# Tuning a nanobody against a GIY-YIG protein

The target was a bacterial GIY-YIG nuclease superfamily protein, or possibly one domain of it. Its site combined strands with neighbouring helices and loops. All structures and effects on binding described here were computational predictions, not measurements.

Target sequence: MLLQVSMMYVYILKSLKIPERYYVGSTHDLKRRLKEHNAGYSHHTNRYKPWRIELYLGFTDERKARKFETYLKSGSGRAFAKMHF

Starting nanobody: QVQLQESGGGLVQAGGSLRLSCAASGRTFNINEMAWFRQTPGKEREFVAAIDFILEVTLYADSVKGRLTISRGNAKNTVSLQMNVLKPDDTAVYYCAAHDVLYLNGYRYWGQGTQVTVSS

Structure prediction before any mutation:
Amino acid sequence: MLLQVSMMYVYILKSLKIPERYYVGSTHDLKRRLKEHNAGYSHHTNRYKPWRIELYLGFTDERKARKFETYLKSGSGRAFAKMHF
Amino acid sequence: QVQLQESGGGLVQAGGSLRLSCAASGRTFNINEMAWFRQTPGKEREFVAAIDFILEVTLYADSVKGRLTISRGNAKNTVSLQMNVLKPDDTAVYYCAAHDVLYLNGYRYWGQGTQVTVSS
């Protein structure tokens, strides 16, 4: 039986409708998740669609990915993202 | 250090078609995505379509889905916008834009624009 390493991505979306609006999330499948956001399935992201991916980071360790996502959603993580992204 | 050149604009009757093209030249190594925007006088610039070269994803504004198609051109760092079933509302200056992977604030480079006029 083969073990497969799945990647967990932490991503930042930026709105093509309202410049400065961004959204932080995570997913195993960037293309599918972007399609979902742009189809309006999420209440939080529907108002500002369409979205584009500004940045994504791949993690082989899902726990590290979720920690980084949580950080980017915190006050200090938002300050970091504004300064560098 | 990147120049974008649009071409293919012009006058067309409603229901007609046009094909816009945009070529990027210069230091294009970091260009990972190209897009089309449009603007009418007195209004904010509006997103039309984008193509991400790495993820191979295309994006469209709701107002153009099914009528306009973005694709990569034959030449490297070239994109086309096939515009079908044109309406007077599609009249605008169309701008090509490009994203640089090292520039984390949307589209860094912009063309000068090409006029598309759709008459009734």

Numbering ran sequentially along each chain, not by an antibody scheme. On the target, Arg52 and Glu54 projected from a strand, Lys31 lay in a helix, and Leu16, Pro50 and Phe85 offered nonpolar surfaces in loops. Each mutant was compared with the baseline, the best design so far, initially the starting nanobody.

## 1. L59D

With L59D in place, the binder was predicted to bind far worse. Leu59 in CDR2 had rested against target Arg52. Aspartate might have paired with that arginine, yet no reliable complex emerged, suggesting that nonpolar packing mattered more here than opposite charge.

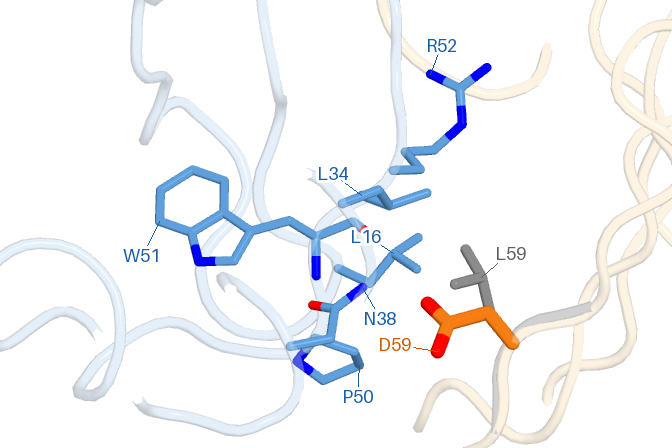
L59D overlaid on the baseline pose near target Leu16 and Arg52, with the old side chain gray, the new orange and target residues blue. The close-ups each come from a single predicted structure, whose polar contacts are dashed; the description keeps to bonds found in a majority of the models.

## 2. N105W+G106Y+Y107I

The N105W+G106Y+Y107I mutant lost much of its predicted affinity. In CDR3, Asn105 and Gly106 had made backbone hydrogen bonds to target Glu54, while Tyr107 lay against target Leu16 and Arg52. The mutant could not be placed confidently, perhaps because of added bulk.

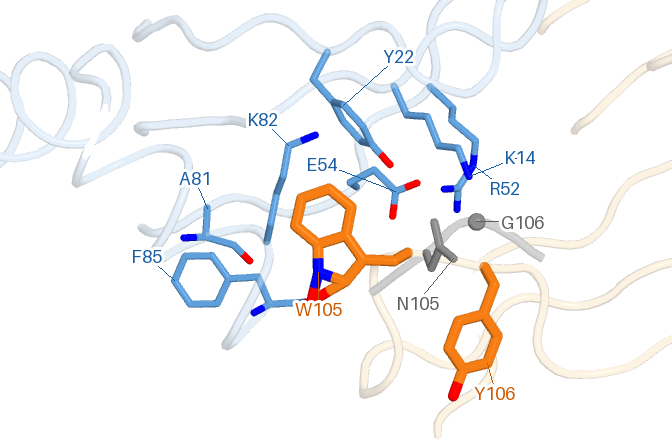
N105W and G106Y near target Lys14, Arg52 and Glu54.

## 3. L55P+E56A+L59I

In the L55P+E56A+L59I mutant, the modelled interaction was greatly weakened. Within CDR2, Leu55 had made a backbone hydrogen bond to target Lys31, Glu56 had grazed that lysine, and Leu59 had met target Arg52. Proline may have distorted the loop, but no dependable structure emerged to check this.

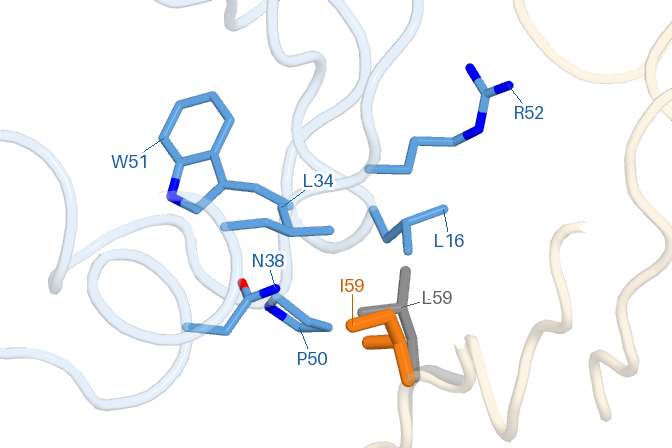
L59I overlaid on the baseline pose near target Leu16, Pro50 and Arg52.

## 4. G106D

Following G106D, the binder was expected to bind less tightly. Gly106's backbone bond to target Glu54 disappeared, aspartate found no lasting partner, and binder Tyr107 left target Arg52. Crowding or repulsion from the glutamate could explain this.

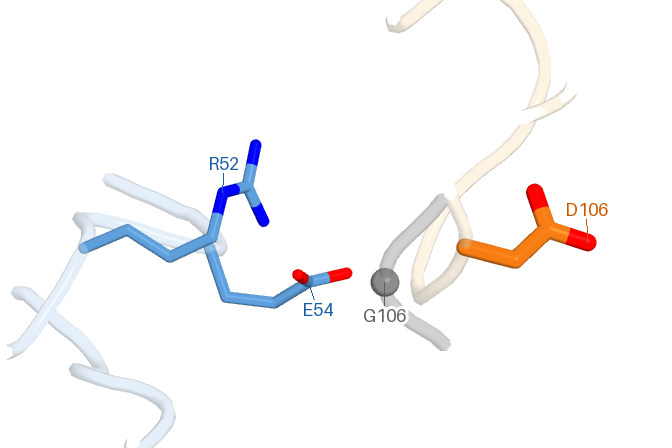
G106D near target Arg52 and Glu54.

## 5. Y107F

According to the prediction, Y107F made the binder better at holding the target, and it became the baseline. Without its hydroxyl, the CDR3 ring still lay against target Arg52 but no longer against Leu16. These contacts did not explain the gain.

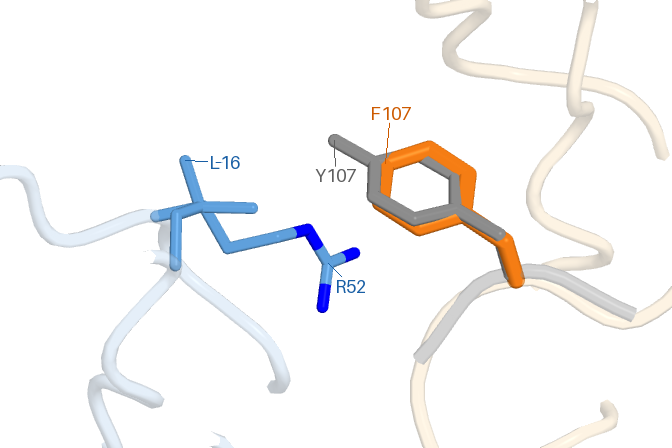
Y107F near target Leu16 and Arg52.

## 6. L104Y

The calculation placed L104Y below the baseline. Leu104 in CDR3 had touched target Phe85 and made a backbone hydrogen bond to target Lys14. Tyrosine kept the packing and added target His84, but that bond vanished, as did binder His99's bond to target Arg52. The larger ring may have shifted the loop.

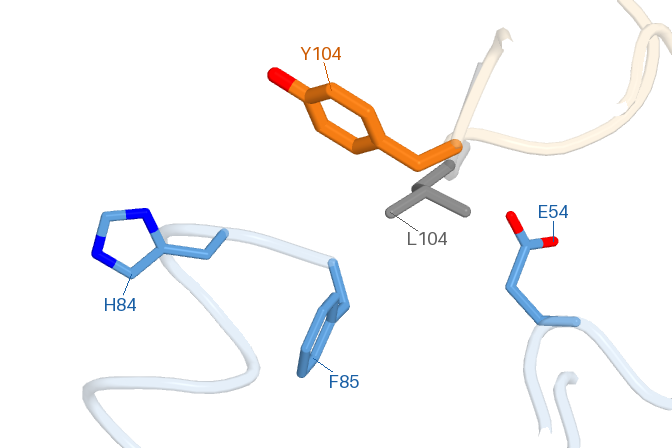
L104Y near target His84 and Phe85.

## 7. N105R

With N105R in CDR3, predicted binding was worse. Asn105's hydrogen bonds to target Lys14 and Glu54 gave way to bonds with the target backbone at Lys82 and Phe85, plus packing against the latter. Binder Leu55 and Leu104 also lost backbone bonds, so the new contacts apparently came at a wider cost.

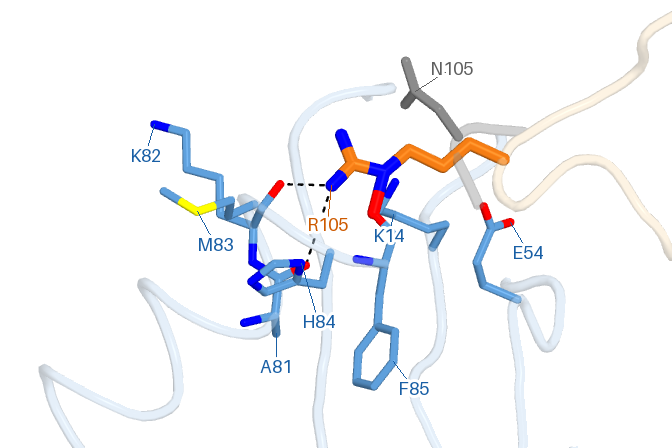
N105R near target Lys14, Glu54, Lys82 and Phe85.

## 8. I54E+L59Q+F107L

The I54E+L59Q+F107L mutant suffered a large loss of computed affinity. Ile54 in CDR2 had only brushed target Tyr56, whereas binder Leu59 and Phe107 had both pressed against target Arg52. No reliable complex remained, possibly because two of the arginine's packing partners changed together.

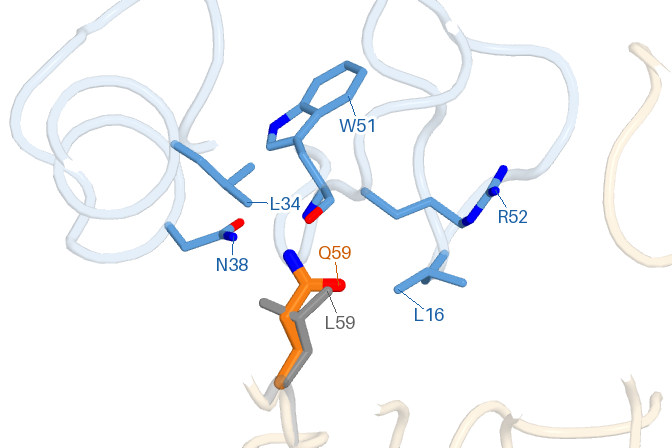
L59Q overlaid on the baseline pose near target Leu16 and Arg52.

## 9. E33D+L55D+Y103N

In E33D+L55D+Y103N, the predicted interaction was much weaker. Glu33 in CDR1 had formed a salt bridge with target Arg52, binder Leu55 had nestled against target Ile53 and Tyr56, and Tyr103 in CDR3 had skimmed target Glu54. Shortening the acid or charging a nonpolar contact could have hurt, but the mutant's placement was too uncertain to tell.

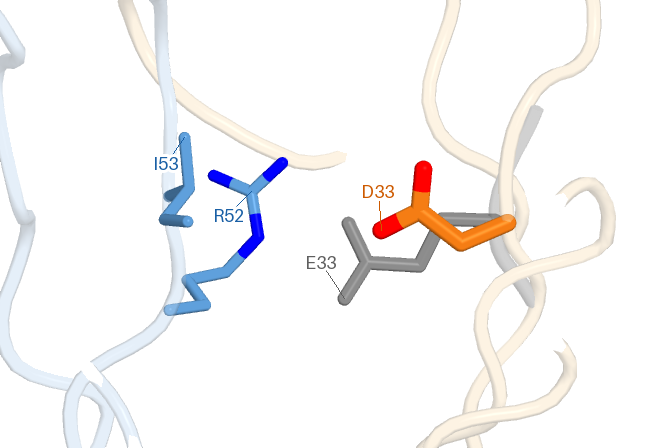
E33D overlaid on the baseline pose near target Arg52 and Ile53.

## 10. L104N

After L104N, looser binding was expected. Asparagine retained leucine's contacts and added a hydrogen bond to the backbone of target Phe85, but binder Asn105 lost its bond to target Lys14. A polar amide probably suited the neighbouring phenyl ring less well than leucine.

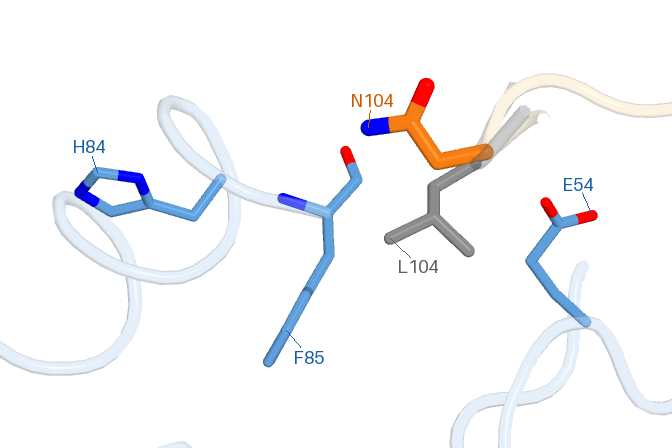
L104N near target Glu54 and Phe85.

## 11. G106S

The prediction left G106S about as good at holding the target, and it was not kept. Serine hydrogen-bonded to target Arg52 and Glu54, replacing glycine's backbone bond, while binder His99 and Asn105 lost bonds to target Arg52 and Lys14, respectively. Gains and losses seemed to cancel.

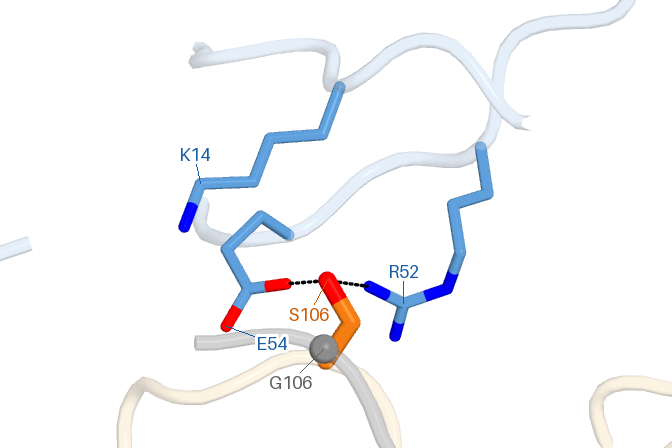
G106S near target Lys14, Arg52 and Glu54.

## 12. G106V

G106V was computed to fall far below the baseline. Valine made no persistent contact, losing the backbone bond to target Glu54, and binder His99's bond to target Arg52 also went. Since serine had been tolerated, branching plausibly conflicted with the available space or the loop's shape.

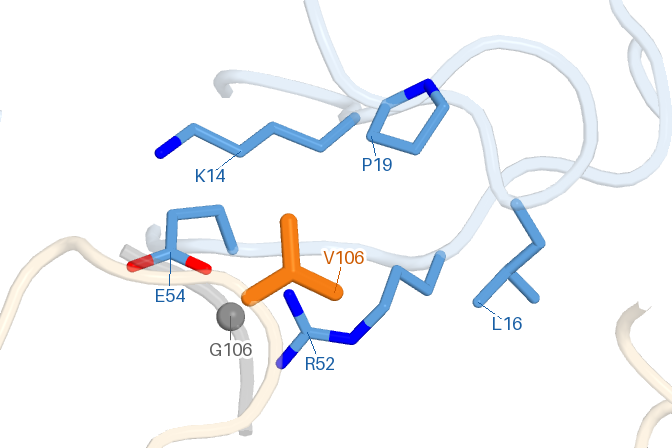
G106V near target Arg52 and Glu54.

## 13. E33Q

With E33Q in place, the binder was predicted to bind better, and this mutation joined Y107F in the baseline. The CDR1 salt bridge to target Arg52 became a hydrogen bond, and glutamine also bonded to the backbone of target Ile53. Unlike a carboxylate, an amide can donate hydrogen bonds, which may explain the benefit. Binder Leu59 and Phe107 gained packing against target Leu16, although some contacts elsewhere lapsed.

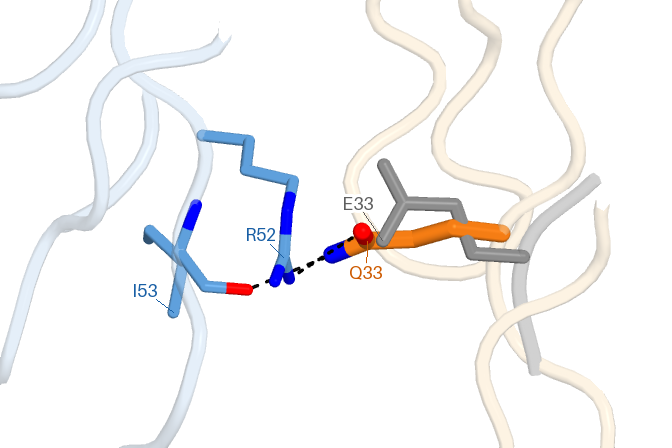
E33Q near target Arg52 and Ile53.

## 14. H99Y

The H99Y mutant showed a steep drop in predicted affinity. His99 in CDR3 now only grazed target Arg52 and Glu54; tyrosine packed against both and hydrogen-bonded to the glutamate. However, binder Gln33 lost its bond to the arginine, and binder Asn105 its backbone bond to the glutamate. The bigger ring apparently displaced more useful interactions.

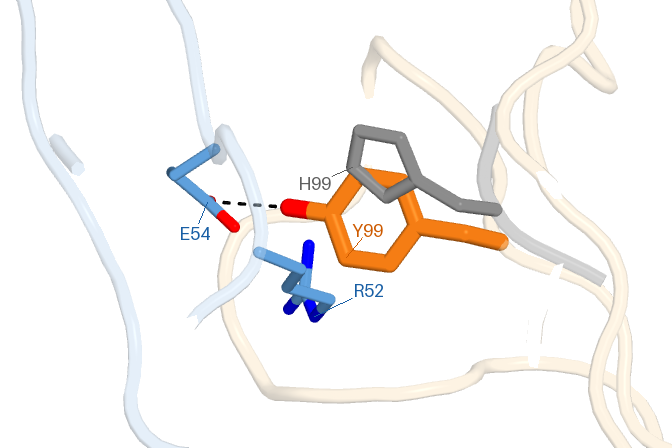
H99Y near target Arg52 and Glu54.

## 15. L55Y+E56S+L59M

In L55Y+E56S+L59M, the modelled interaction was weakened. In CDR2, Tyr55 added contacts with target Leu30 and Tyr56, Met59 added target Pro50, and Ser56 lost glutamate's light touch on target Lys31. The richer contacts did not explain the decline.

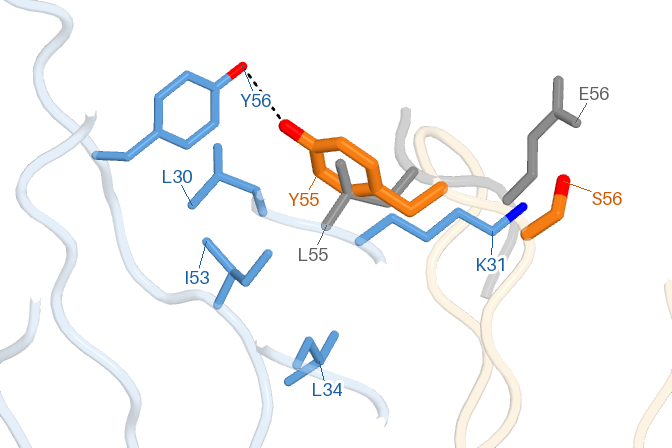
L55Y and E56S near target Leu30, Lys31 and Tyr56.

## 16. L104V

Following L104V, the binder was expected to bind about as tightly, and the baseline stood. Valine still met target Phe85, reached the target's Leu55 and made a backbone bond to target Lys14. A smaller aliphatic side chain seemed sufficient.

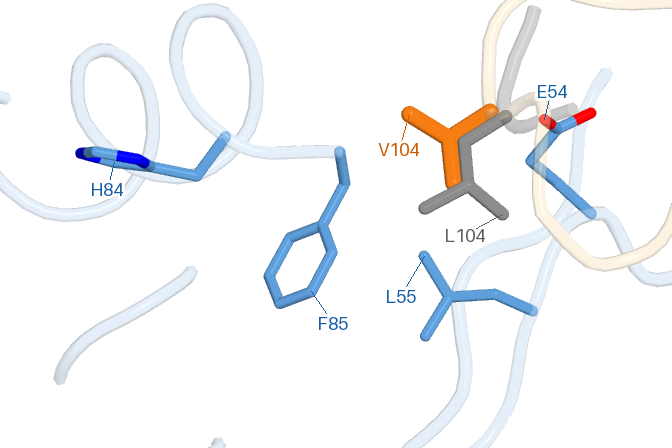
L104V near target Leu55 and Phe85.

## 17. I54V+L59I+N105R

By prediction, I54V+L59I+N105R improved the binder's hold, and all three mutations entered the baseline. Binder Val54, like isoleucine, only brushed target Tyr56. Ile59 added target Pro50 to leucine's contacts, Arg105 gave up asparagine's hydrogen bonds, and binder His99 gained one to target Glu54. No mutation could be credited alone, and N105R had hurt by itself earlier, so context may have mattered.

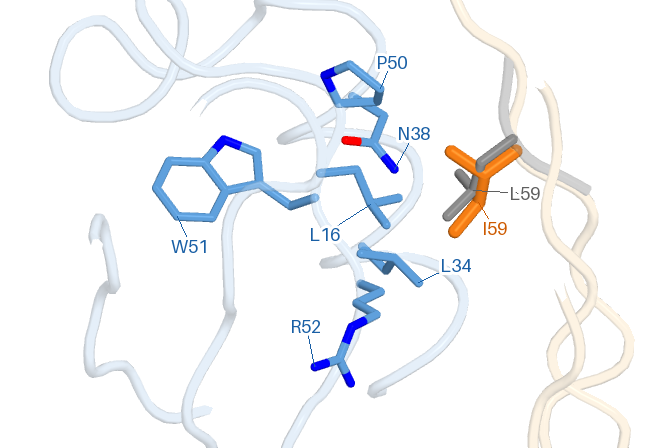
L59I near target Leu16, Pro50 and Arg52.

## 18. L55H+V57H+L104V

The calculation put L55H+V57H+L104V far below the baseline. In CDR2, Leu55 had lain against target Leu30 and Ile53, and Val57 against target Lys31; binder Leu104 had met target Glu54 and Phe85. No trustworthy complex emerged. Because L104V alone had been tolerated earlier, the more polar histidines were the likelier cause.

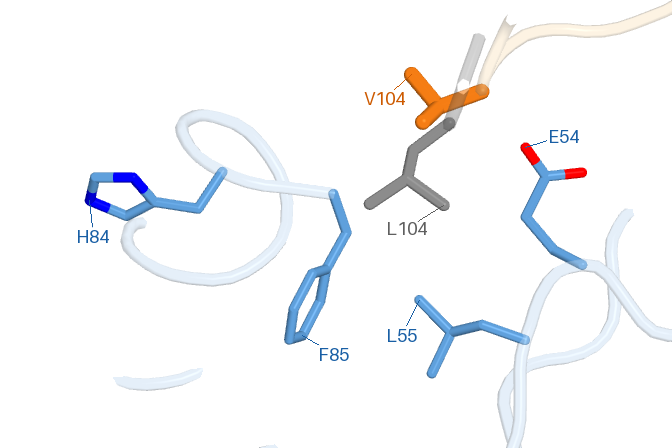
L104V near target Glu54 and Phe85.

## 19. R105Q

With R105Q, predicted binding was about the same, so arginine stayed. Arg105 had only skimmed target Glu54 and Lys82, and glutamine made similarly glancing contacts, including with target Lys14 and Phe85. Neither appeared to anchor CDR3.

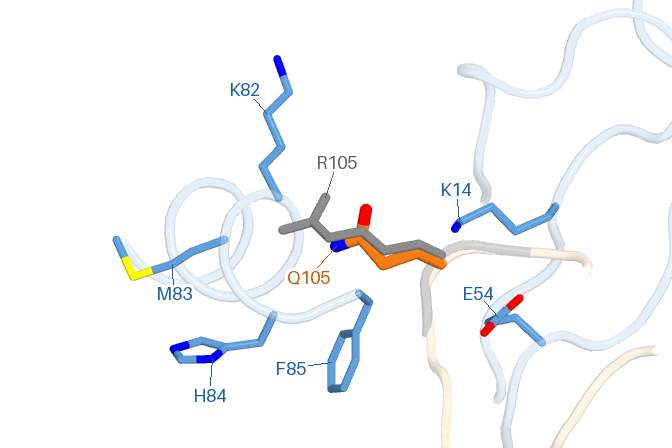
R105Q near target Lys14, Glu54, Lys82 and Phe85.

## The resulting design and its lessons

The best design was mutant 17, carrying E33Q+I54V+L59I+N105R+Y107F. It was predicted to bind far better than the starting nanobody, with a confidently modelled interface.

Final sequence: QVQLQESGGGLVQAGGSLRLSCAASGRTFNINQMAWFRQTPGKEREFVAAIDFVLEVTIYADSVKGRLTISRGNAKNTVSLQMNVLKPDDTAVYYCAAHDVLYLRGFRYWGQGTQVTVSS

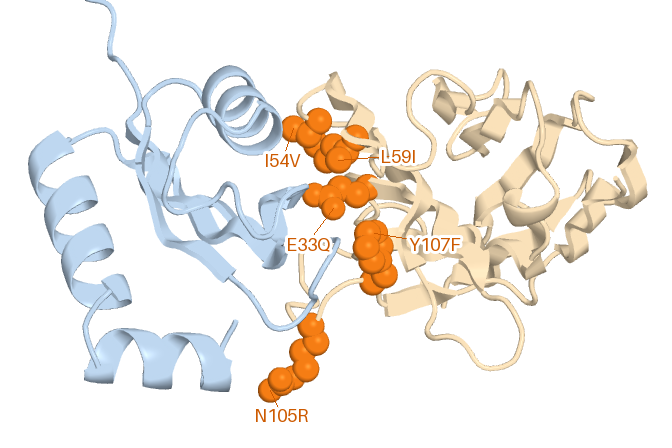
The final complex, with the target pale blue, the binder pale orange and side chains differing from the start as orange spheres.

The predictions favored surrounding target Arg52 with a neutral amide and nonpolar side chains. Binder Gln33 hydrogen-bonded to it and to the target backbone at Ile53, while binder Ile59 and Phe107 covered both the arginine and target Leu16. Framework Phe47 added packing against target Leu16 and Pro50. In CDR2, aliphatic Leu55 and Val57 met target Leu30, Lys31 and Ile53, supported by a backbone bond from binder Glu56. In CDR3, the preferences were histidine at 99 beside target Glu54, leucine or valine at 104 against target Phe85, and glycine or serine at 106.

The predictions disfavored aspartate at binder position 59, tyrosine at 99, tyrosine or asparagine at 104, and aspartate or valine at 106. Replacing binder Leu55 also looked risky, though it was tested only in combinations. Extra contacts were often no advantage when they cost existing hydrogen bonds.